# Fitting a nanobody to a putative quinol monooxygenase

This site on a putative quinol monooxygenase from Streptomyces hygroscopicus posed a mixed chemical problem. An exposed strand offered backbone hydrogen bonds, while neighbouring helices presented both acidic and basic side chains. A nanobody had to accommodate them all, since burying an unpaired polar group is costly. All structures and binding effects described here were computed, not measured.

Target sequence: MSHTYLQIIVDYQIESGAEQTVLEALAHLAADSRQEPGNLSYEFFRDVEDPLHVVVLERYTDDEAFAAHRASPHFATIATEQIIPHLTERVVRTFSSR

Starting nanobody: QVQLVESGGGLVQPGRSLRLSCAASGYTKDIKDQAWYRQAPGKQRELVASIRYDGSIYYADSVKGRFTISRDNGKNTVYLQMNSLKPEDTAVYYCNVNDDMYWGQGTQVTVSS

Numbering runs sequentially along each chain, without an antibody numbering scheme. Initially, the binder's CDR2 lay along target Arg93 to Ser96 and reached the acidic Asp63 and Glu64, while CDR3 met target Arg70. Each candidate was made from, and compared with, the best design so far, called the working design, which changed only where stated.

## 1. R52K+D54S

The R52K+D54S candidate's predicted grip was far looser than before. Binder Arg52 had formed a salt bridge with target Asp63 and rested against Leu6 and Thr94; binder Asp54 had hydrogen-bonded to the target's Ser96 backbone. Although lysine kept the charge, no reliable pose emerged.

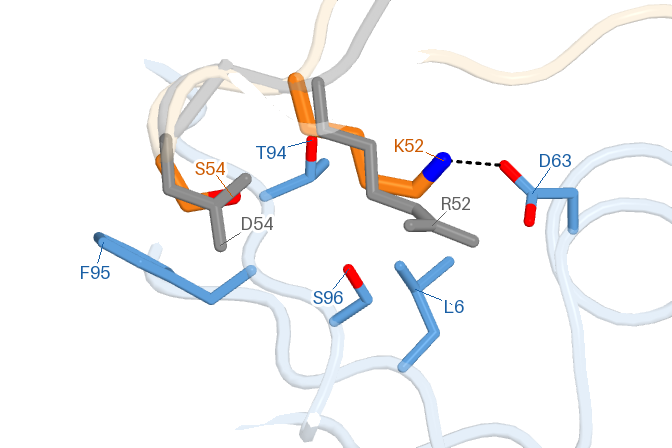
R52K+D54S near target Leu6, Asp63 and Thr94 to Ser96, with old side chains gray, new ones orange and target residues blue. Throughout, dashed lines are the polar contacts of just the one model drawn; a bond that most other predictions lack is treated as absent in the text.

## 2. D54Y+Y58K

For D54Y+Y58K, computed binding was much weaker than the working design's. Binder Tyr58 had hydrogen-bonded to target Glu64, and lysine might seem a natural partner for that acid. However, the candidate, which also put a bulky ring beside the target strand, found no dependable placement.

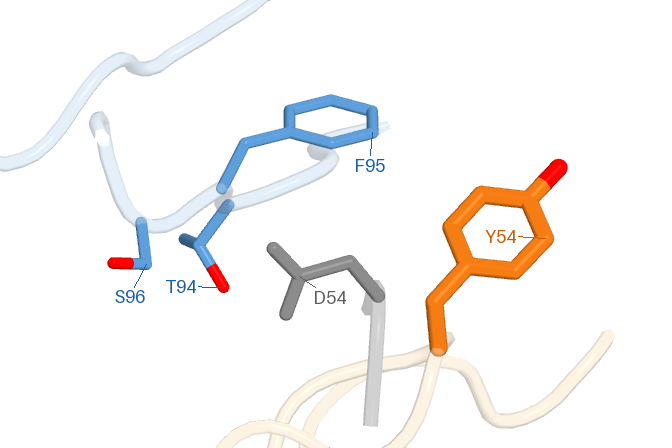
D54Y, laid onto the earlier pose, near target Thr94, Phe95 and Ser96.

## 3. R52F+D54E

According to the prediction, R52F+D54E bound far worse. Phenylalanine could not reproduce binder Arg52's salt bridge to target Asp63, and glutamate lengthened the acid facing target Ser96. The pose was too uncertain to separate these effects.

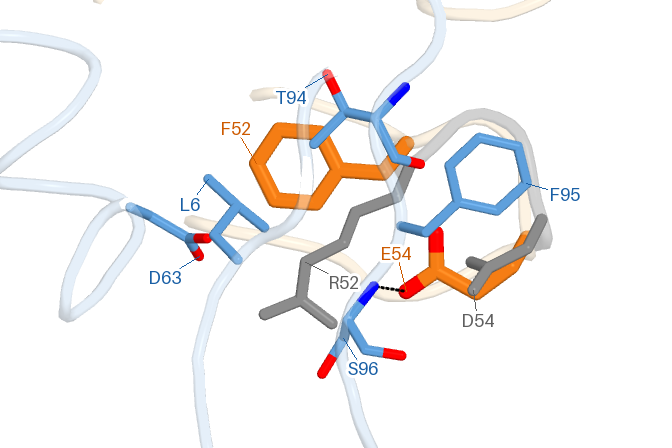
R52F+D54E near target Leu6, Asp63 and Thr94 to Ser96.

## 4. Y53L+Y58E

Between Y53L+Y58E and the working design, predicted binding greatly favored the latter. Binder Tyr53 had lain along target Arg93 to Phe95, pairing its backbone with Thr94. No convincing complex formed, perhaps because binder Glu58 would face two target acids.

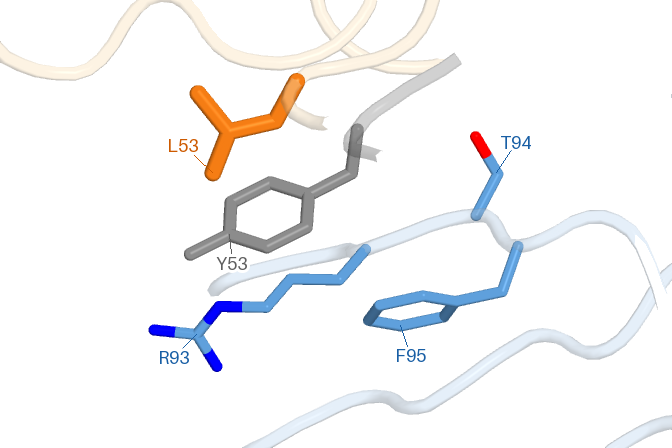
Y53L, laid onto the earlier pose, near target Arg93, Thr94 and Phe95.

## 5. R52Y+Y58E

With R52Y+Y58E, the modelled grip was much looser. The replacements removed a positive charge and added a negative one opposite target Asp63 and Glu64. Repulsion was plausible, although no trustworthy pose showed it.

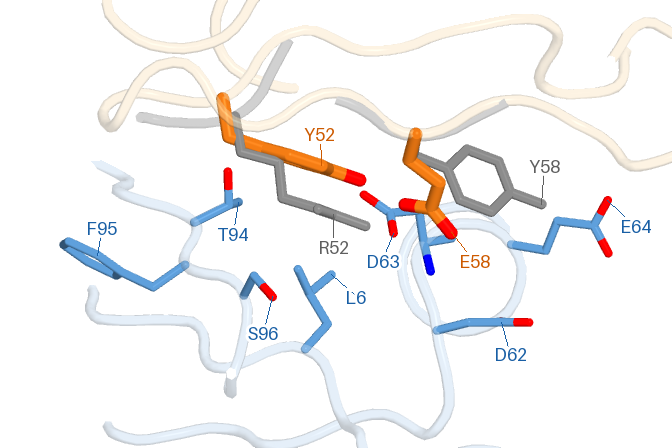
R52Y+Y58E, laid onto the earlier pose, near target Leu6, Asp62 to Glu64 and Thr94 to Ser96.

## 6. Y58H+N96T

For Y58H+N96T, predicted binding was stronger, and this became the working design. Binder His58 still nestled against both target acids but hydrogen-bonded to Asp63 as well as Glu64, a role suited to imidazole's two nitrogens. Binder Thr96 gave up asparagine's hydrogen bond to target Arg70, and binder Asp99 lost its salt bridge there. Histidine's new bond may have outweighed these losses, but neither replacement was tested alone.

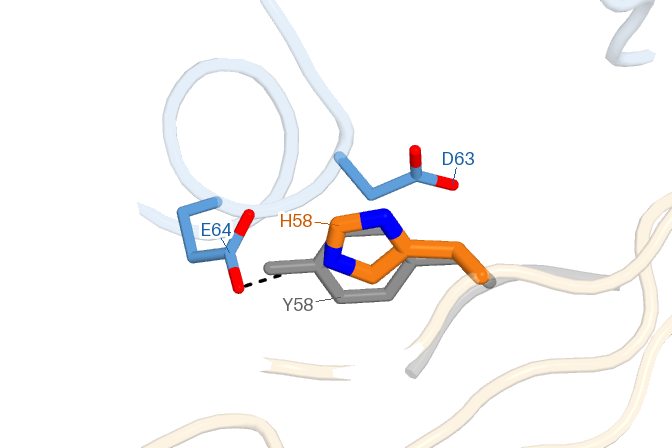
Y58H beside target Asp63 and Glu64.

## 7. K32Y+Y53T

The prediction had K32Y+Y53T binding better, so both replacements joined the working design. In CDR1, Lys32 had made no lasting contact, whereas Tyr32 lay against target Val91 and Arg93. Binder Thr53 preserved the packing and backbone pairing along the strand, with further hydrogen bonding to target Thr94, including from its hydroxyl. Binder Asp99 also regained its salt bridge to target Arg70. Any of these changes could have contributed.

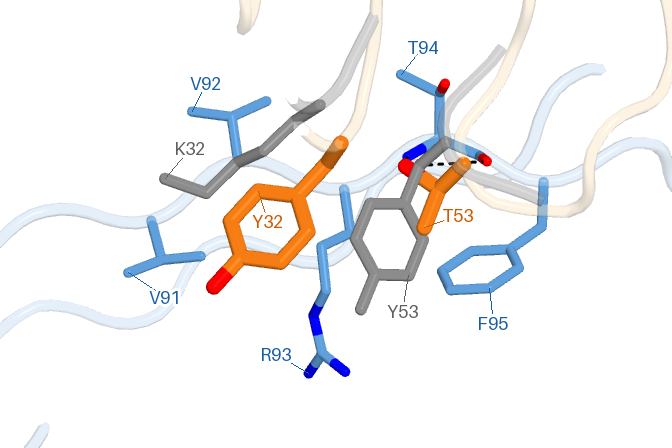
K32Y+Y53T along target Val91 to Phe95.

## 8. R52L+T53S

Set against R52L+T53S, the working design held a large predicted advantage. Leucine removed the binder's charge partner for target Asp63, while serine kept threonine's hydroxyl but lacked its methyl group. The candidate could not be placed reliably.

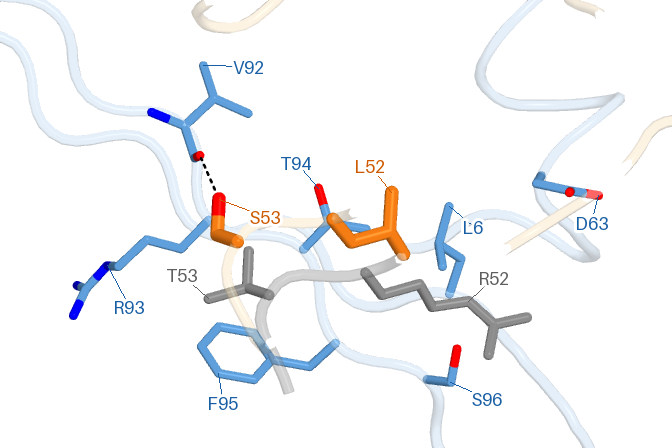
R52L+T53S near target Leu6, Asp63 and Val92 to Ser96.

## 9. R52L+D99I

The R52L+D99I candidate's computed grip was far looser. Binder Ile99 traded a salt bridge for packing against target Phe66, Arg70 and Val92, and binder Asp100 took over the bridge to Arg70. Binder Leu52, however, only grazed target Leu6 and Thr94, and target Asp63 lost its bonds to both binder positions 52 and 58. The added nonpolar contact apparently could not compensate.

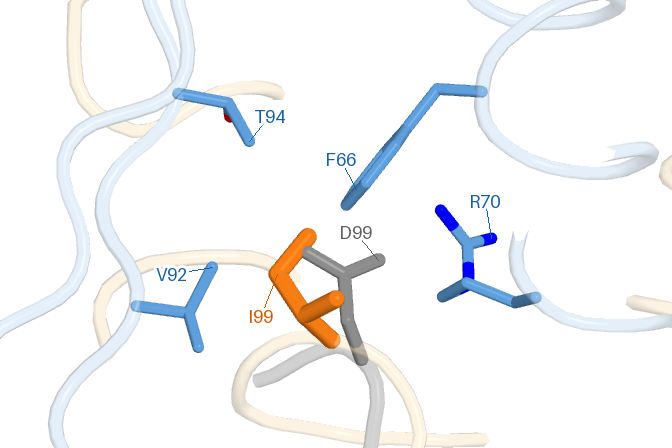
D99I among target Phe66, Arg70, Val92 and Thr94.

## 10. S50F+R52Y

Binding of S50F+R52Y was predicted to be much weaker. Binder Ser50 and Arg52 had both bonded to target Asp63. Two aromatic rings probably served that carboxylate poorly, and no credible pose resulted.

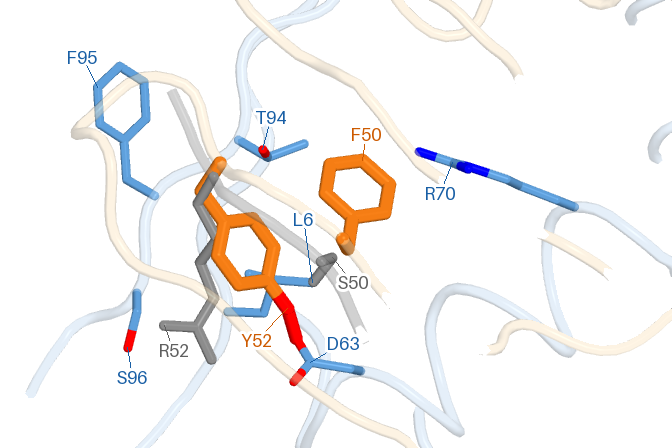
S50F+R52Y near target Leu6, Asp63, Arg70 and Thr94 to Ser96.

## 11. D54N+H58N

In the model, D54N+H58N bound far worse. Binder Asp54 had hydrogen-bonded to target Ser96, and binder His58 to target Asp63 and Glu64. Asparagine can also form hydrogen bonds, yet the pose became uncertain; the contacts did not explain why.

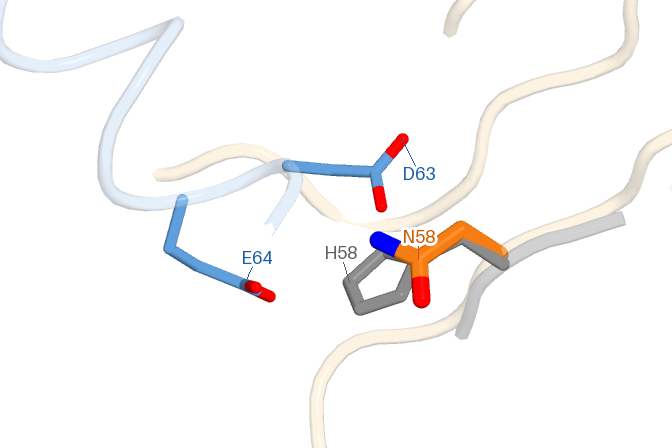
H58N, laid onto the earlier pose, beside target Asp63 and Glu64.

## 12. K29R+S56H

Comparing K29R+S56H with the working design, predicted binding strongly favored the latter. Binder Lys29 had only brushed target Arg90, whereas Arg29 reached target Asp11, Gln13 and His53 and formed a salt bridge with Glu89. Binder His56 lost serine's faint contact with target Ser96. Despite gains elsewhere, hydrogen bonds from binder Asp54 to target Ser96 and binder His58 to target Asp63 disappeared, suggesting that these mattered more than the new peripheral contacts.

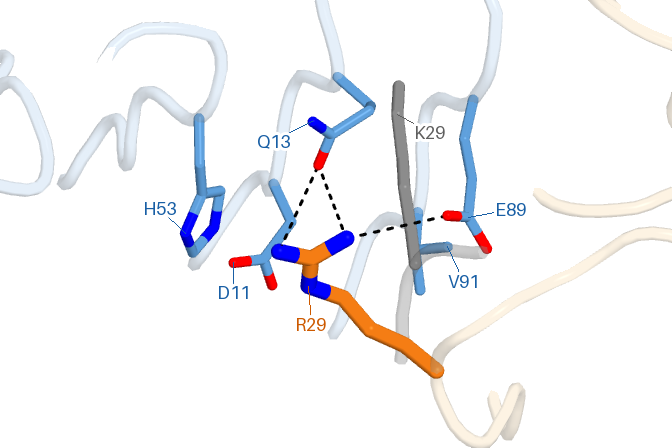
K29R near target Asp11, Gln13, His53, Glu89 and Val91, with the old binder laid onto the new pose.

## 13. S50Y+R52A

With S50Y+R52A, the expected grip loosened greatly. The nanobody adopted a different pose, with Tyr50 against target Phe66 and Arg70, and Ala52 against target Val92. Neither position still engaged target Asp63, which may have anchored the earlier orientation.

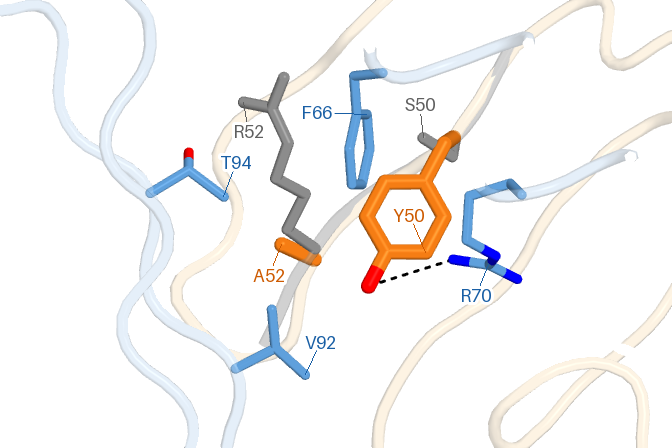
S50Y+R52A near target Phe66, Arg70, Val92 and Thr94, with the old binder laid onto the new pose.

## 14. S56Y+N98V

For S56Y+N98V, modelled binding was much weaker. Both binder positions had been marginal; afterwards Tyr56 only skimmed target Asp63 and Val98 had no stable partner. Yet the pose shifted, adding CDR1 contacts with target Glu89 and Val91 while separating binder Leu47 and Ser50 from target Asp63. That separation may have been the cost.

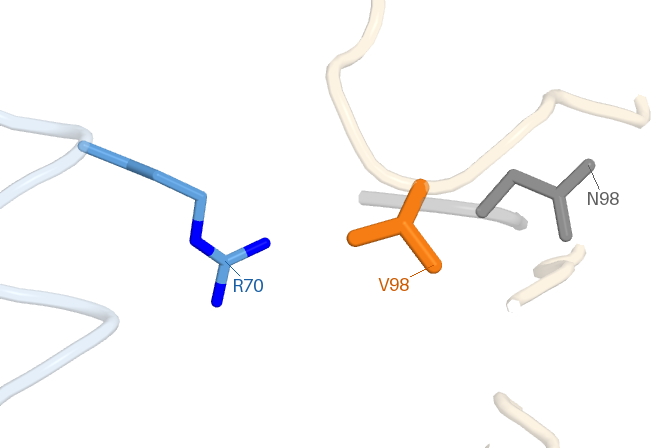
N98V near target Arg70.

## 15. Y32E+N98Q

According to the prediction, Y32E+N98Q bound about as well as the working design, which was retained. Binder Glu32 gave up tyrosine's packing and scarcely reached target Arg93, while binder Gln98 lost a faint contact with target Val92. Hydrogen bonds around target Thr94 rearranged, possibly compensating. The ring at position 32 therefore appeared dispensable here.

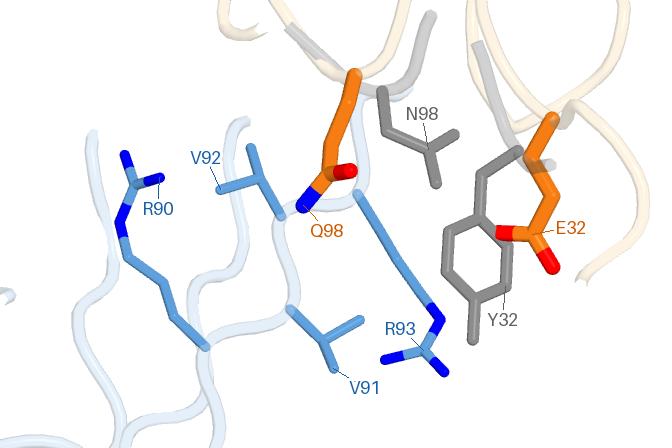
Y32E+N98Q near target Arg90 to Arg93.

## 16. T53M+H58Y

Between T53M+H58Y and the working design, the latter had a large predicted advantage. Methionine lacked the hydroxyl that binder Thr53 offered target Thr94, and restoring binder Tyr58 removed the histidine bonded to both target acids. No reliable pose remained, although the starting design had accommodated Tyr58.

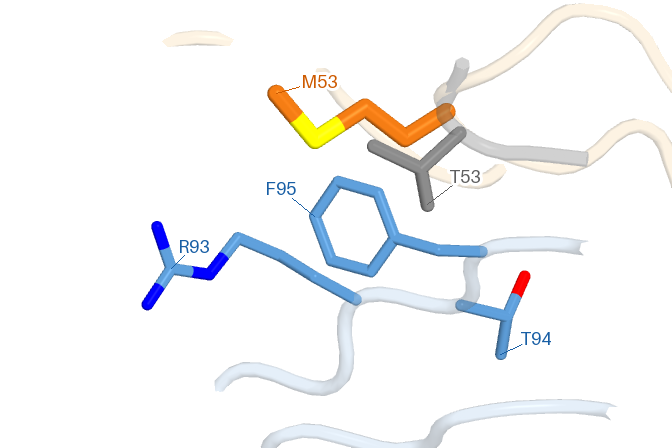
T53M near target Arg93, Thr94 and Phe95.

## 17. S50G+H58P

The S50G+H58P candidate's predicted grip was far looser. Binder Gly50 lost contact, and Pro58 merely rested against target Asp63; neither had a side chain able to hydrogen-bond to the acids. Binder Thr53 also lost part of its hold on target Thr94, suggesting that the disturbance spread.

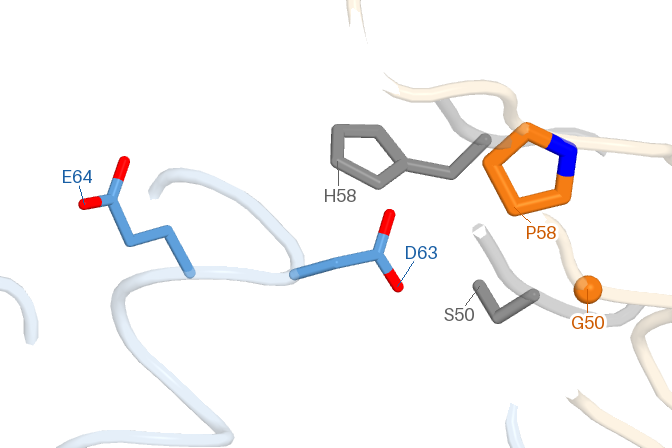
S50G+H58P beside target Asp63 and Glu64.

## 18. R52I+D99G

Computed binding of R52I+D99G was much weaker. Binder Ile52 leaned on target Thr94 and Phe95, and Gly99 hardly reached target Arg70 and Val92, so the salt bridges at both positions vanished. The pose shifted and shed hydrogen bonds to target Asp63, Thr94 and Ser96.

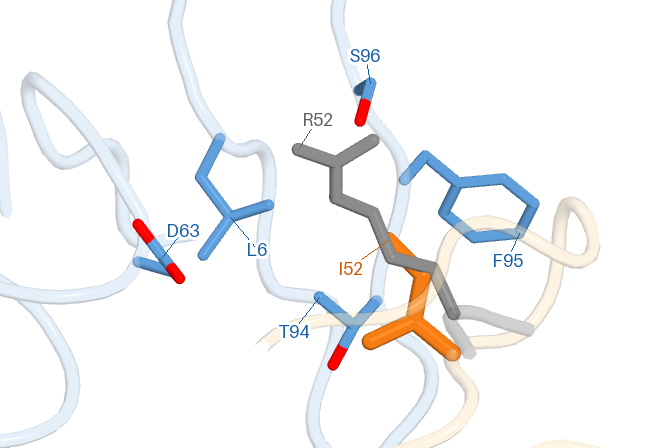
R52I near target Leu6, Asp63 and Thr94 to Ser96.

## What the target asked of a binder

Candidate 7, carrying K32Y+Y53T+Y58H+N96T, was the best overall, with a confidently modelled interface and better predicted binding than the start.

Final nanobody: QVQLVESGGGLVQPGRSLRLSCAASGYTKDIYDQAWYRQAPGKQRELVASIRTDGSIHYADSVKGRFTISRDNGKNTVYLQMNSLKPEDTAVYYCTVNDDMYWGQGTQVTVSS

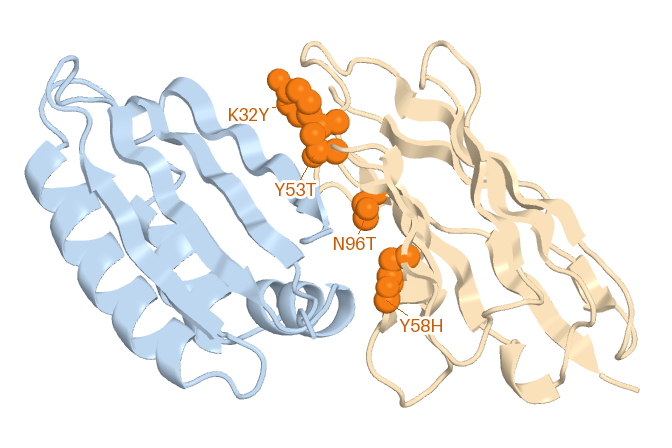
The whole final complex, with the target pale blue, the binder pale orange and side chains that differ from the start as orange spheres.

The predictions favored polar partners for target Asp63 and Glu64: a small hydroxyl at binder position 50, arginine at 52 and histidine at 58. Every candidate lacking Arg52 fared far worse, although each carried a second replacement.

Along target Arg93 to Ser96, they favored backbone pairing with threonine at binder position 53, flanked by hydrogen-bonding Asp33 and Asp54. Target Arg70 was met by binder Tyr37 and the acidic Asp99, while binder Met101 covered target Phe75 and Thr80. Binder position 32 appeared more permissive, accepting tyrosine or glutamate.

The predictions argued against placing acids opposite the target's acidic pair, exchanging its polar partners for nonpolar side chains, or gaining peripheral contacts at the expense of those around target Asp63.